# Substitutions in a minibinder against a Streptomyces NUDIX protein

The target is a NUDIX domain-containing protein from Streptomyces. Its site takes in an N-terminal helix, neighbouring loops, and strands that include one near the C-terminus. The binder is an 82-residue minibinder with three helices.

Target sequence: MSRAVTSLLRRHRRQLRPDEPRWHPRATGSLALWQLDGDIALVLPTYNQRGWYLPGGALEQDEDPERALSRELLEETGLRRQPLRLLVIESVRADPARGKPAGENYIWQVEPPTRQEWDNIRLPPQELKDKRLVPPSDLGQFVRPALERRIRTALKAQATNTTLYLPPSH

Starting binder: EVYVLDDDQIKFFMILKKFERKLDKDDKKNGDSEANEKIREAISEIRDAMMKNEEVDVDDKFLDDLEKAVKKTLKKNKKKKK

A model of the two together, with the target as the first chain:
């Protein structure tokens, strides 16, 4: 038994109070950094409170993040893609005011579509109402600052051939 | 304030997520459990220590010990359902 694991488990058990509220289920997502000619693929959900977002979605029960990415891309675009490489793990803090549980986002490098594949995507109209290729210079016009930072972190990870952890913002 | 992860850290983070999914499945099947919450809190603390570049020696024994702790807890919850 690693001393680190045993020590952390023992310390954690002693510090927990029996009457503390139970944590809510985590919301985990897998998202694609999907590019064509340097432009970034974004989708616009039919439920428009969030605005433009990366392709992808939440993990289902007992689903690995890699499988969730492939499933969501197939559902959203009809294209079969496997994640090539993990670019970013982002921790997301709970936001009770917006009803958002804590969780993680996994952002994956994905092989680009051809122009013809992109043009022929038929979005599922109950989930997505639009798609767009956005130059990186225009991201701030389309996406909220948290998503822009997430996308720019993924671009940096891709450019440096690394995987980056993005901790929760305040 | 992003952190670079090496291959062992990536593997470890993914294994921690796998354990959390097992605990989530158990909660859905057997009802919420304080034991599962304690393990989730420990997993979160380990994840945070790794991500702050604190010295955590991650190797196959460390992962095996964590897996055993999760399995022991899941067995205990299964017996409570009966």
């Amino acid at each position: 038994m690693s001393r680190a694991v045993t020590s952390l488990l023992r310390r954690h058990r002693r510090q927990l109070r029996p009457d503390e509220p139970r944590w809510h289920p985590r919301a985990t997502g897998s998202l694609a950094l999907w590019q064509l000619d340097g432009d970034i693929a974004l989708v616009l959900p039919t439920y428009n409170q969030r605005g433009w977002y990366l392709p992808g979605g939440a993990l289902e029960q007992d689903e690995d993040p890699e499988r969730a990415l492939s499933r969501e891309l197939l559902e959203e675009t009809g294209l079969r893609r496997q994640p090539l490489r993990l670019l970013v793990i982002e921790s997301v803090r709970a936001d009770p005011a917006r009803g958002k549980p804590a969780g993680e986002n996994y952002i994956w490098q994905v092989e680009p579509p051809t122009r013809q594949e992109w043009d022929n995507i038929r979005l599922p109209p109950q989930e997505l109402k639009d798609k767009r290729l956005v130059p990186p210079s225009d991201l701030g016009q389309f996406v909220r600052p948290a998503l822009e930072r997430r996308i720019r972190t993924a671009l940096k990870a891709q450019a440096t051939n690394t995987t980056l952890y993005l901790p929760p913002s305040h | 304030e992003v952190y670079v992860l090496d291959d062992d850290q990536i593997k470890f983070f993914m294994i921690l997520k796998k354990f959390e999914r097992k605990l989530d499945k158990d909660d859905k099947k057997n009802g919420d459990s304080e034991a599962n919450e304690k393990i989730r809190e420990a997993i979160s603390e380990i994840r945070d220590a790794m991500m702050k570049n604190e010295e955590v020696d991650v190797d196959d024994k460390f992962l095996d010990d964590l897996e055993k702790a999760v399995k022991k807890t899941l067995k205990k919850n299964k017996k409570k359902k009966k």

All structures and outcomes here are computed rather than measured, and each effect comes from comparing predicted interfaces. Every design adds binder substitutions to the running best, initially the starting binder.

## I46M and M51K

With I46M and M51K, the binder likely ranks below the running best. Ile46 in helix 2 originally packs on target Leu8, and Met51 on target Tyr165. The variant cannot be placed reliably, perhaps because a charged lysine replaces nonpolar packing, though either substitution could be responsible.

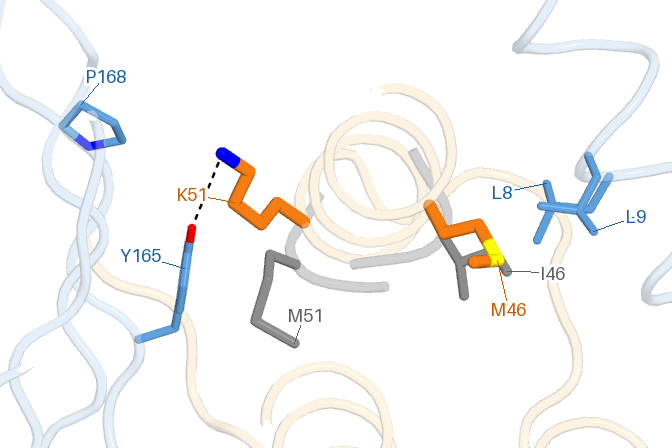
I46M and M51K near target Leu8 and Tyr165, with old side chains gray, new ones orange and target residues blue. Dashes in these pictures mark polar contacts in a single prediction; only those that persist from model to model count as bonds in the text.

## L16F and I39T

The predicted affinity of the L16F, I39T variant comes out ahead, making it the running best. Neither position, in helices 1 and 2, touches the target steadily before or after. Elsewhere, binder Asp48 gains a hydrogen bond to target Tyr165 and Lys52 packs on target Pro167, while some other packing disappears. The benefit appears indirect.

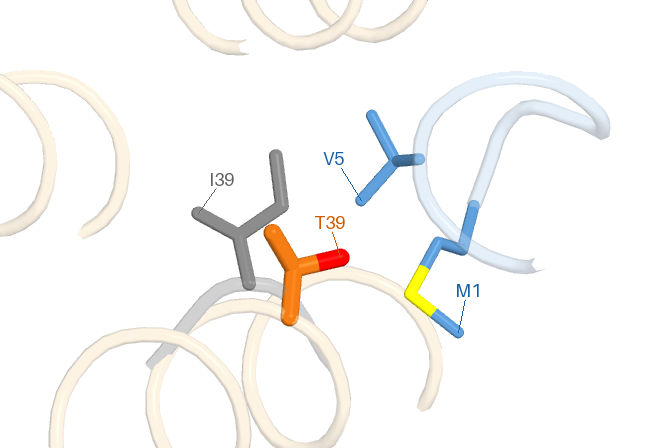
I39T with target Met1 and Val5.

## L5W, K25H and V70L

The L5W, K25H, V70L variant has lower predicted affinity. In the binder's N-terminal loop, Trp5 keeps leucine's backbone hydrogen bond to target Thr163, but its packing moves from target Thr163 and Leu164 to Ile89. His25 trades a salt bridge with target Asp62 for a hydrogen bond to Gln61, and Leu70 grazes target Leu9. The binder shifts and loses its recent Asp48 and Lys52 contacts.

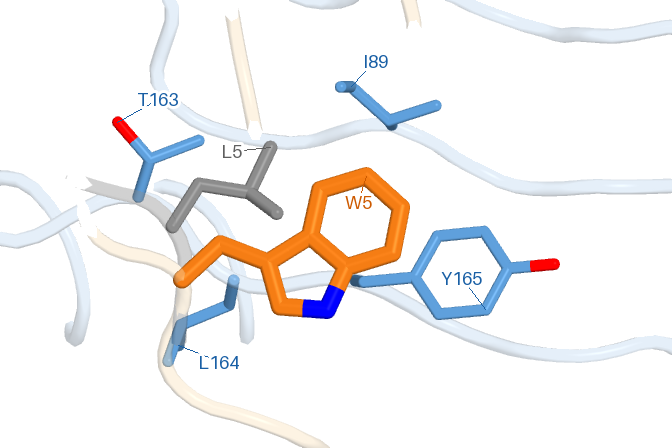
L5W with target Ile89, Thr163, Leu164 and Tyr165.

## V4A and K52R

V4A with K52R greatly weakens predicted binding. Val4 packs on target Thr162 and Leu164, whereas the smaller alanine only brushes the strand. Arg52 leaves target Pro167 and lies near target Arg17 in a shifted pose. Lost packing and charge repulsion may both contribute.

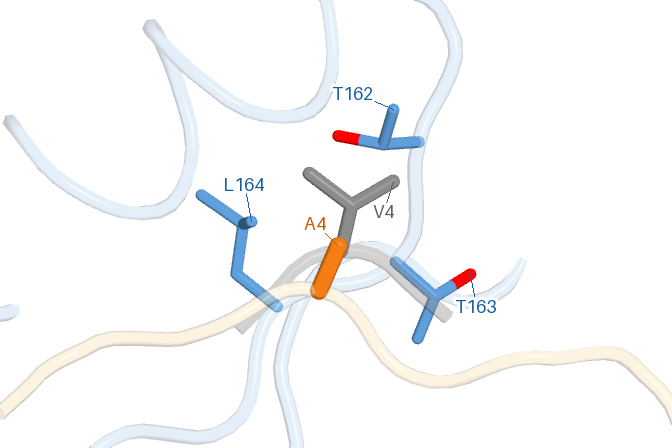
V4A with target Thr162, Thr163 and Leu164.

## E1Y, I10L and K72R

E1Y, I10L and K72R together are predicted to be strongly affinity-reducing. Beforehand, Glu1 hardly touches the target, Lys72 has no steady partner, and Ile10 in helix 1 packs on target Thr163. Leucine's different branching might spoil that fit, but the variant has no dependable pose to examine.

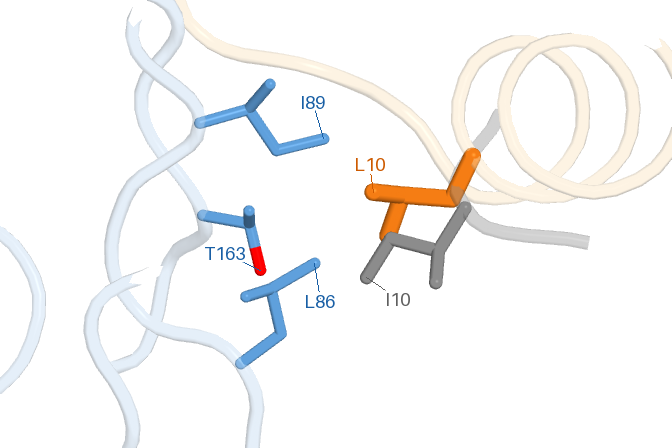
I10L with target Leu86, Ile89 and Thr163.

## L5Y, E34F and T39F

With L5Y, E34F and T39F, the binder likely ranks far below the running best, and its placement is uncertain. Of the replaced residues, only Leu5 has steady contacts, along target Thr163 to Tyr165. A bulky ring there is therefore a plausible cause.

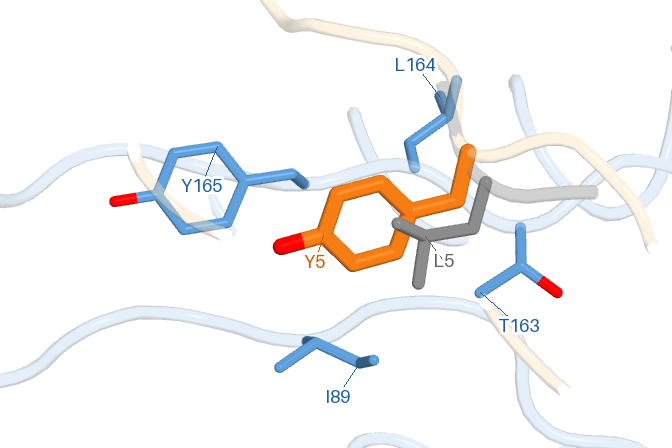
L5Y with target Ile89, Thr163, Leu164 and Tyr165.

## I46T and F62N

The modelled affinity of the I46T, F62N variant comes out behind. Position 46 moves from target His12 to Leu8, while position 62, in helix 3, loses its packing on Leu8. Both side chains become smaller and more polar, which may suit the nonpolar face of this target helix poorly.

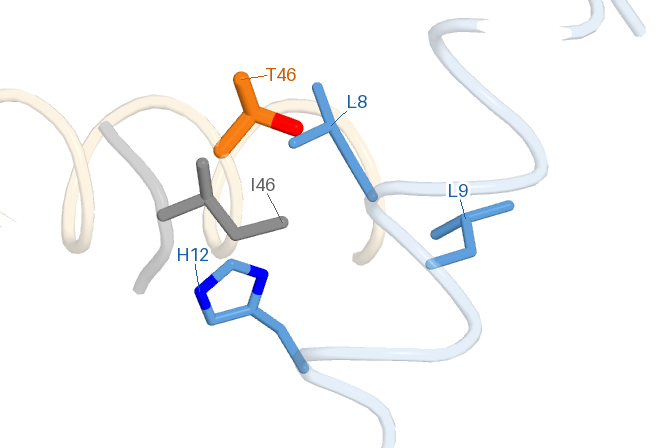
I46T with target Leu8, Leu9 and His12.

## E1M, E45D and F62W

Predicted affinity is lower for E1M, E45D and F62W. Met1 remains peripheral, and Trp62 packs on target Leu9 instead of Leu8. Asp45, replacing a barely engaged glutamate, forms a salt bridge with target Arg17 but also approaches the like-charged target Glu20. As the pose shifts, binder Leu5 leaves target Leu164.

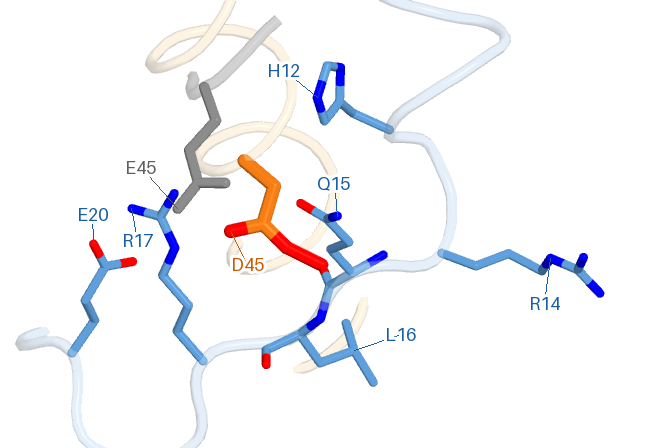
E45D with target His12, Gln15, Arg17 and Glu20.

## L5F, I10Y and K17Y

L5F, I10Y and K17Y sharply weaken modelled binding and leave no trustworthy pose. Leu5 and Ile10 previously pack on target Thr163, and Lys17 forms a salt bridge with target Glu104. The rings may crowd the strand, and tyrosine cannot supply lysine's charge.

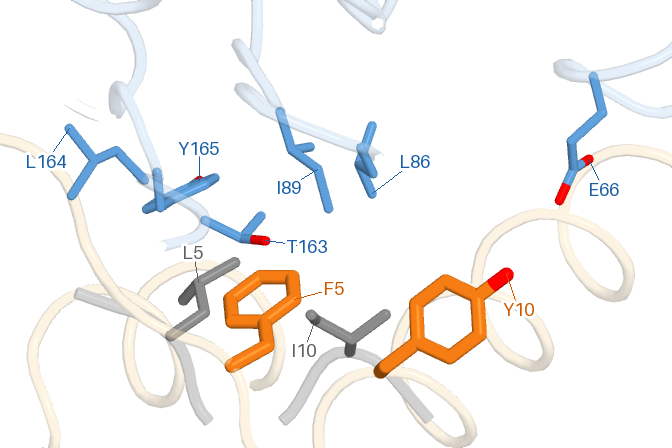
L5F and I10Y, laid onto the earlier design's pose, with target Ile89, Thr163 and Tyr165.

## E41Q, F62T and A69Y

E41Q, F62T and A69Y together are predicted to be roughly affinity-neutral, so the running best stays. Position 41 moves from target Leu16 to Arg22, Thr62 loses the Leu8 contact, and position 69 has no steady partner either way. In the shifted pose, binder Phe12 and Phe16 reach target Val5 and Leu9, possibly compensating.

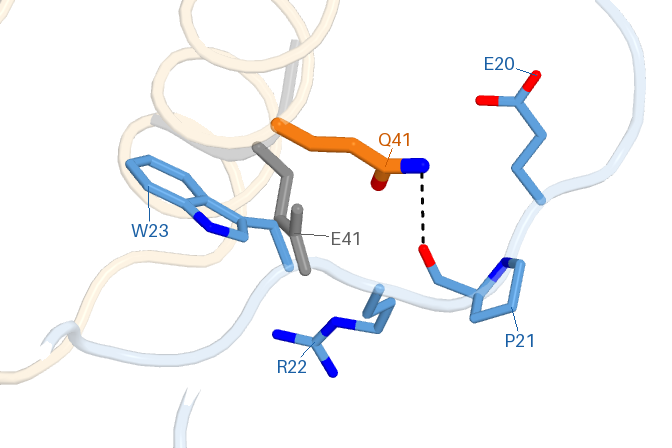
E41Q, with the old binder laid onto the new pose, beside target Glu20, Arg22 and Trp23.

## L5R

With L5R alone, the binder likely ranks far below the running best, and no reliable pose emerges. Leucine packs against target Thr163, Leu164 and Tyr165, a largely nonpolar setting where a long, charged side chain is probably costly to bury.

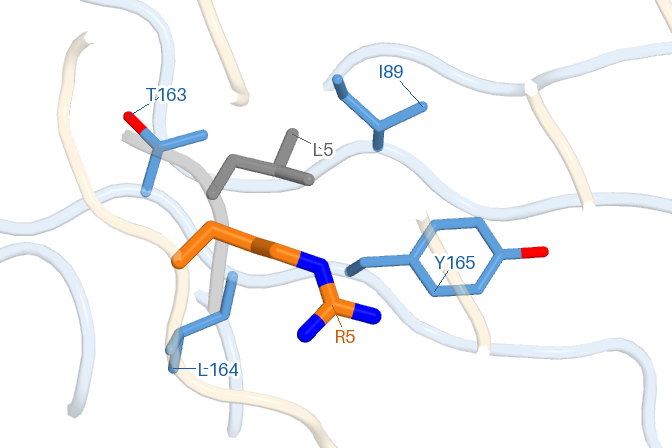
L5R with target Ile89, Thr163, Leu164 and Tyr165.

## L5F

The predicted affinity of the L5F variant comes out behind. Like tryptophan, phenylalanine keeps the backbone hydrogen bond and packs on target Ile89 and Tyr165. Binder Arg47 again loses its salt bridge to target Glu104, and the Asp48 and Lys52 contacts go too. Hydrophobicity alone seems insufficient here, and leucine's shape appears to matter.

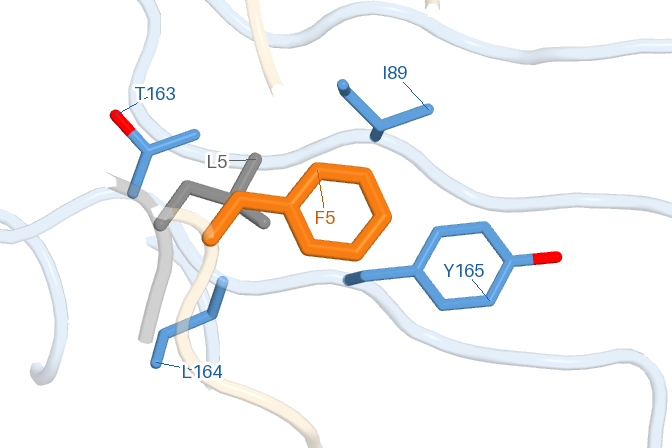
L5F with target Ile89, Thr163, Leu164 and Tyr165.

## A69Y

A69Y alone gives higher predicted affinity and is carried forward. Neither alanine nor tyrosine at this helix 3 position touches the target steadily, so although the pose shifts, contacts do not explain the gain. Its earlier companions, E41Q and F62T, may have masked the benefit.

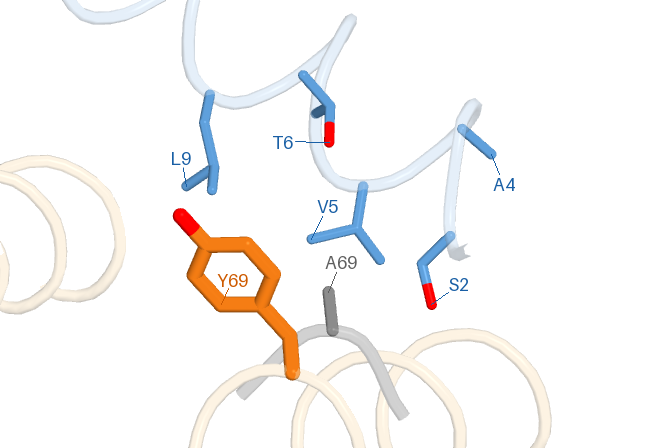
A69Y with target Ser2, Val5 and Leu9.

## E20L, L66A and K76E

E20L, L66A and K76E improve predicted binding and join the running best. Binder Glu20 lies close to target Glu104, so a neutral leucine, in only light contact, plausibly relieves repulsion. Ala66 gives up a faint contact with target Val5, and position 76 stays unengaged. Binder Lys17 and Arg21 gain packing on target Pro65 and Asp62, respectively. No single substitution can be credited.

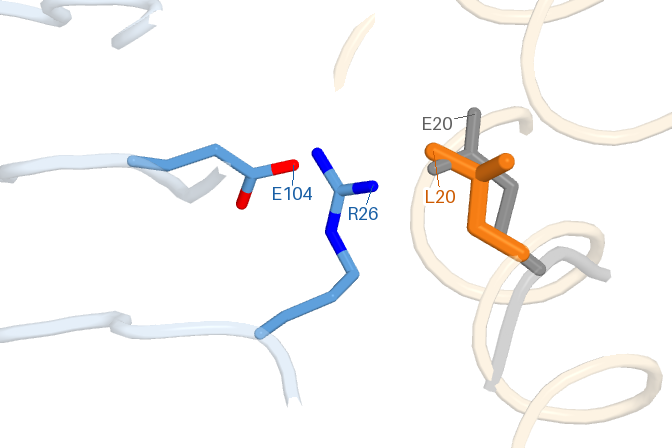
E20L with target Arg26 and Glu104.

## E1G, K17H and K72W

E1G, K17H and K72W are collectively predicted to be strongly affinity-reducing. His17 hydrogen-bonds to target Tyr106 but lacks lysine's salt bridge to Glu104, and binder Phe13 loses its packing on both. Gly1 stays marginal, while Trp72 newly reaches target Arg13. The shorter, mostly neutral histidine may be a poor partner for glutamate.

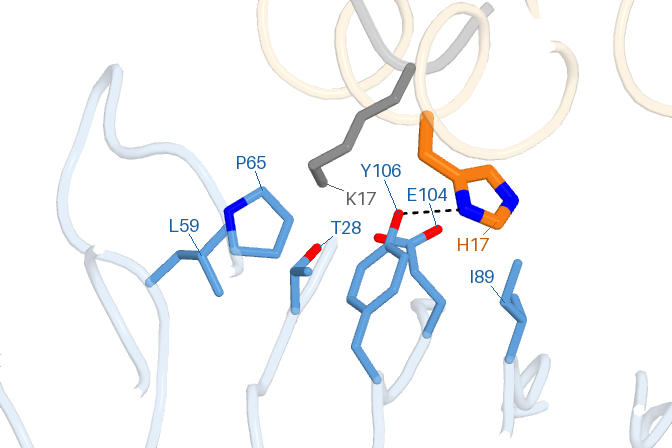
K17H with target Pro65, Glu104 and Tyr106.

## Y3F, K28R and D65S

With Y3F, K28R and D65S, the binder likely ranks far below the running best. Phe3 keeps tyrosine's backbone hydrogen bond to target Tyr165 and its packing on Tyr165 and Pro167. Arg28 packs more closely on target Gln61, and Ser65 gains a hydrogen bond to target Met1. The pose shifts and binder Asp48 loses packing on Tyr165, but this hardly explains so large a drop.

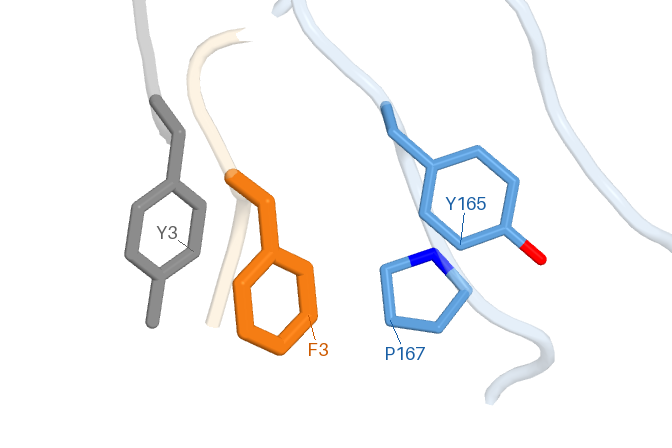
Y3F with target Tyr165 and Pro167.

## E1G and Y3K

The modelled affinity of the E1G, Y3K variant comes out far behind. Gly1, like glutamate, only skims the target. Lys3 retains the backbone hydrogen bond but loses the ring's packing on target Tyr165 and Pro167, and binder Asp48 loses its hydrogen bond. Backbone pairing alone appears insufficient.

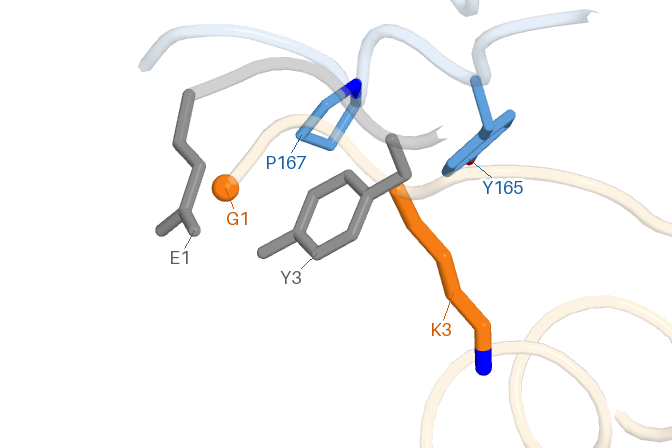
Y3K and E1G with target Tyr165 and Pro167.

## V2I, Y3K and K72W

Predicted affinity is much lower for V2I, Y3K and K72W. Ile2 extends valine's packing from target Leu166 to Thr153 and Leu164, while position 72 remains without a steady partner. The Tyr3 packing and Asp48 hydrogen bond vanish again, implicating the shared Y3K, although it is never tested alone.

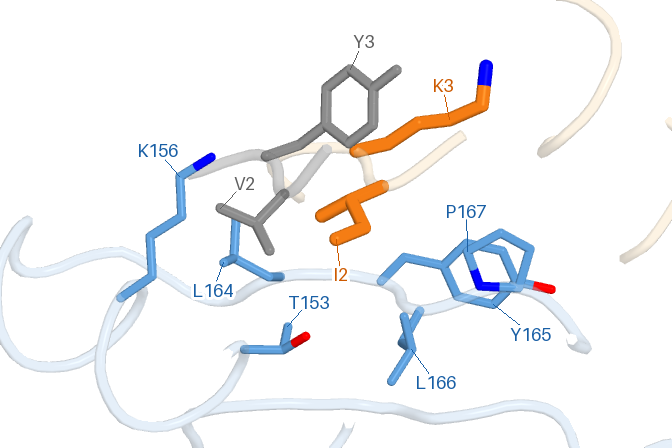
V2I and Y3K with target Thr153, Leu164, Tyr165, Leu166 and Pro167.

## What the target favors

The best design carries L16F, E20L, I39T, L66A, A69Y and K76E. Its interface is modelled with confidence, and it is predicted to bind far better than the starting binder.

Best design: EVYVLDDDQIKFFMIFKKFLRKLDKDDKKNGDSEANEKTREAISEIRDAMMKNEEVDVDDKFLDDAEKYVKKTLKENKKKKK

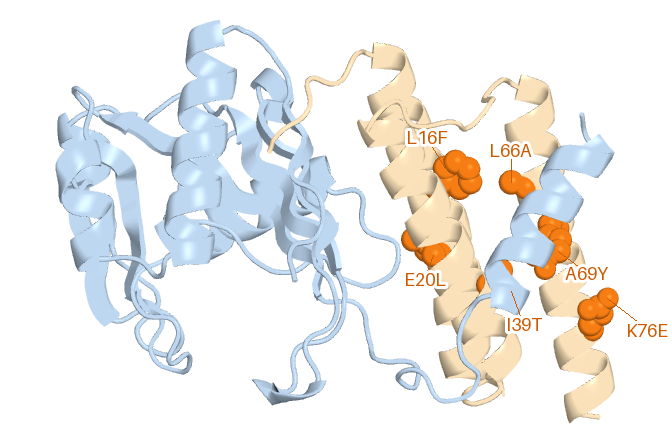
The whole final complex, with the target pale blue, the binder pale orange and side chains that differ from the start as orange spheres.

The predictions favor a binder whose N-terminal residues pair with the target's C-terminal strand, through backbone hydrogen bonds from Tyr3 to target Tyr165 and from Leu5 to target Thr163. Position 5 prefers leucine to phenylalanine or arginine, the clearest result because both are tested alone. Combined substitutions suggest keeping tyrosine at 3, valine at 4, isoleucine at 10 and 46, and methionine at 51. Binder Phe13 packs among target Ile89, Tyr106 and Tyr165, while Asp48 and Lys52 hold target Tyr165 and Pro167.

Around target Glu104, the predictions favor positive charge from binder Lys17 and Arg47, and probably a neutral residue at 20. They argue against bulk or charge at position 5, and against trading the strand packing or the Glu104 salt bridges for peripheral contacts. The retained substitutions make little direct contact, so the predicted gains seem to come from adjusting the surroundings of these anchors.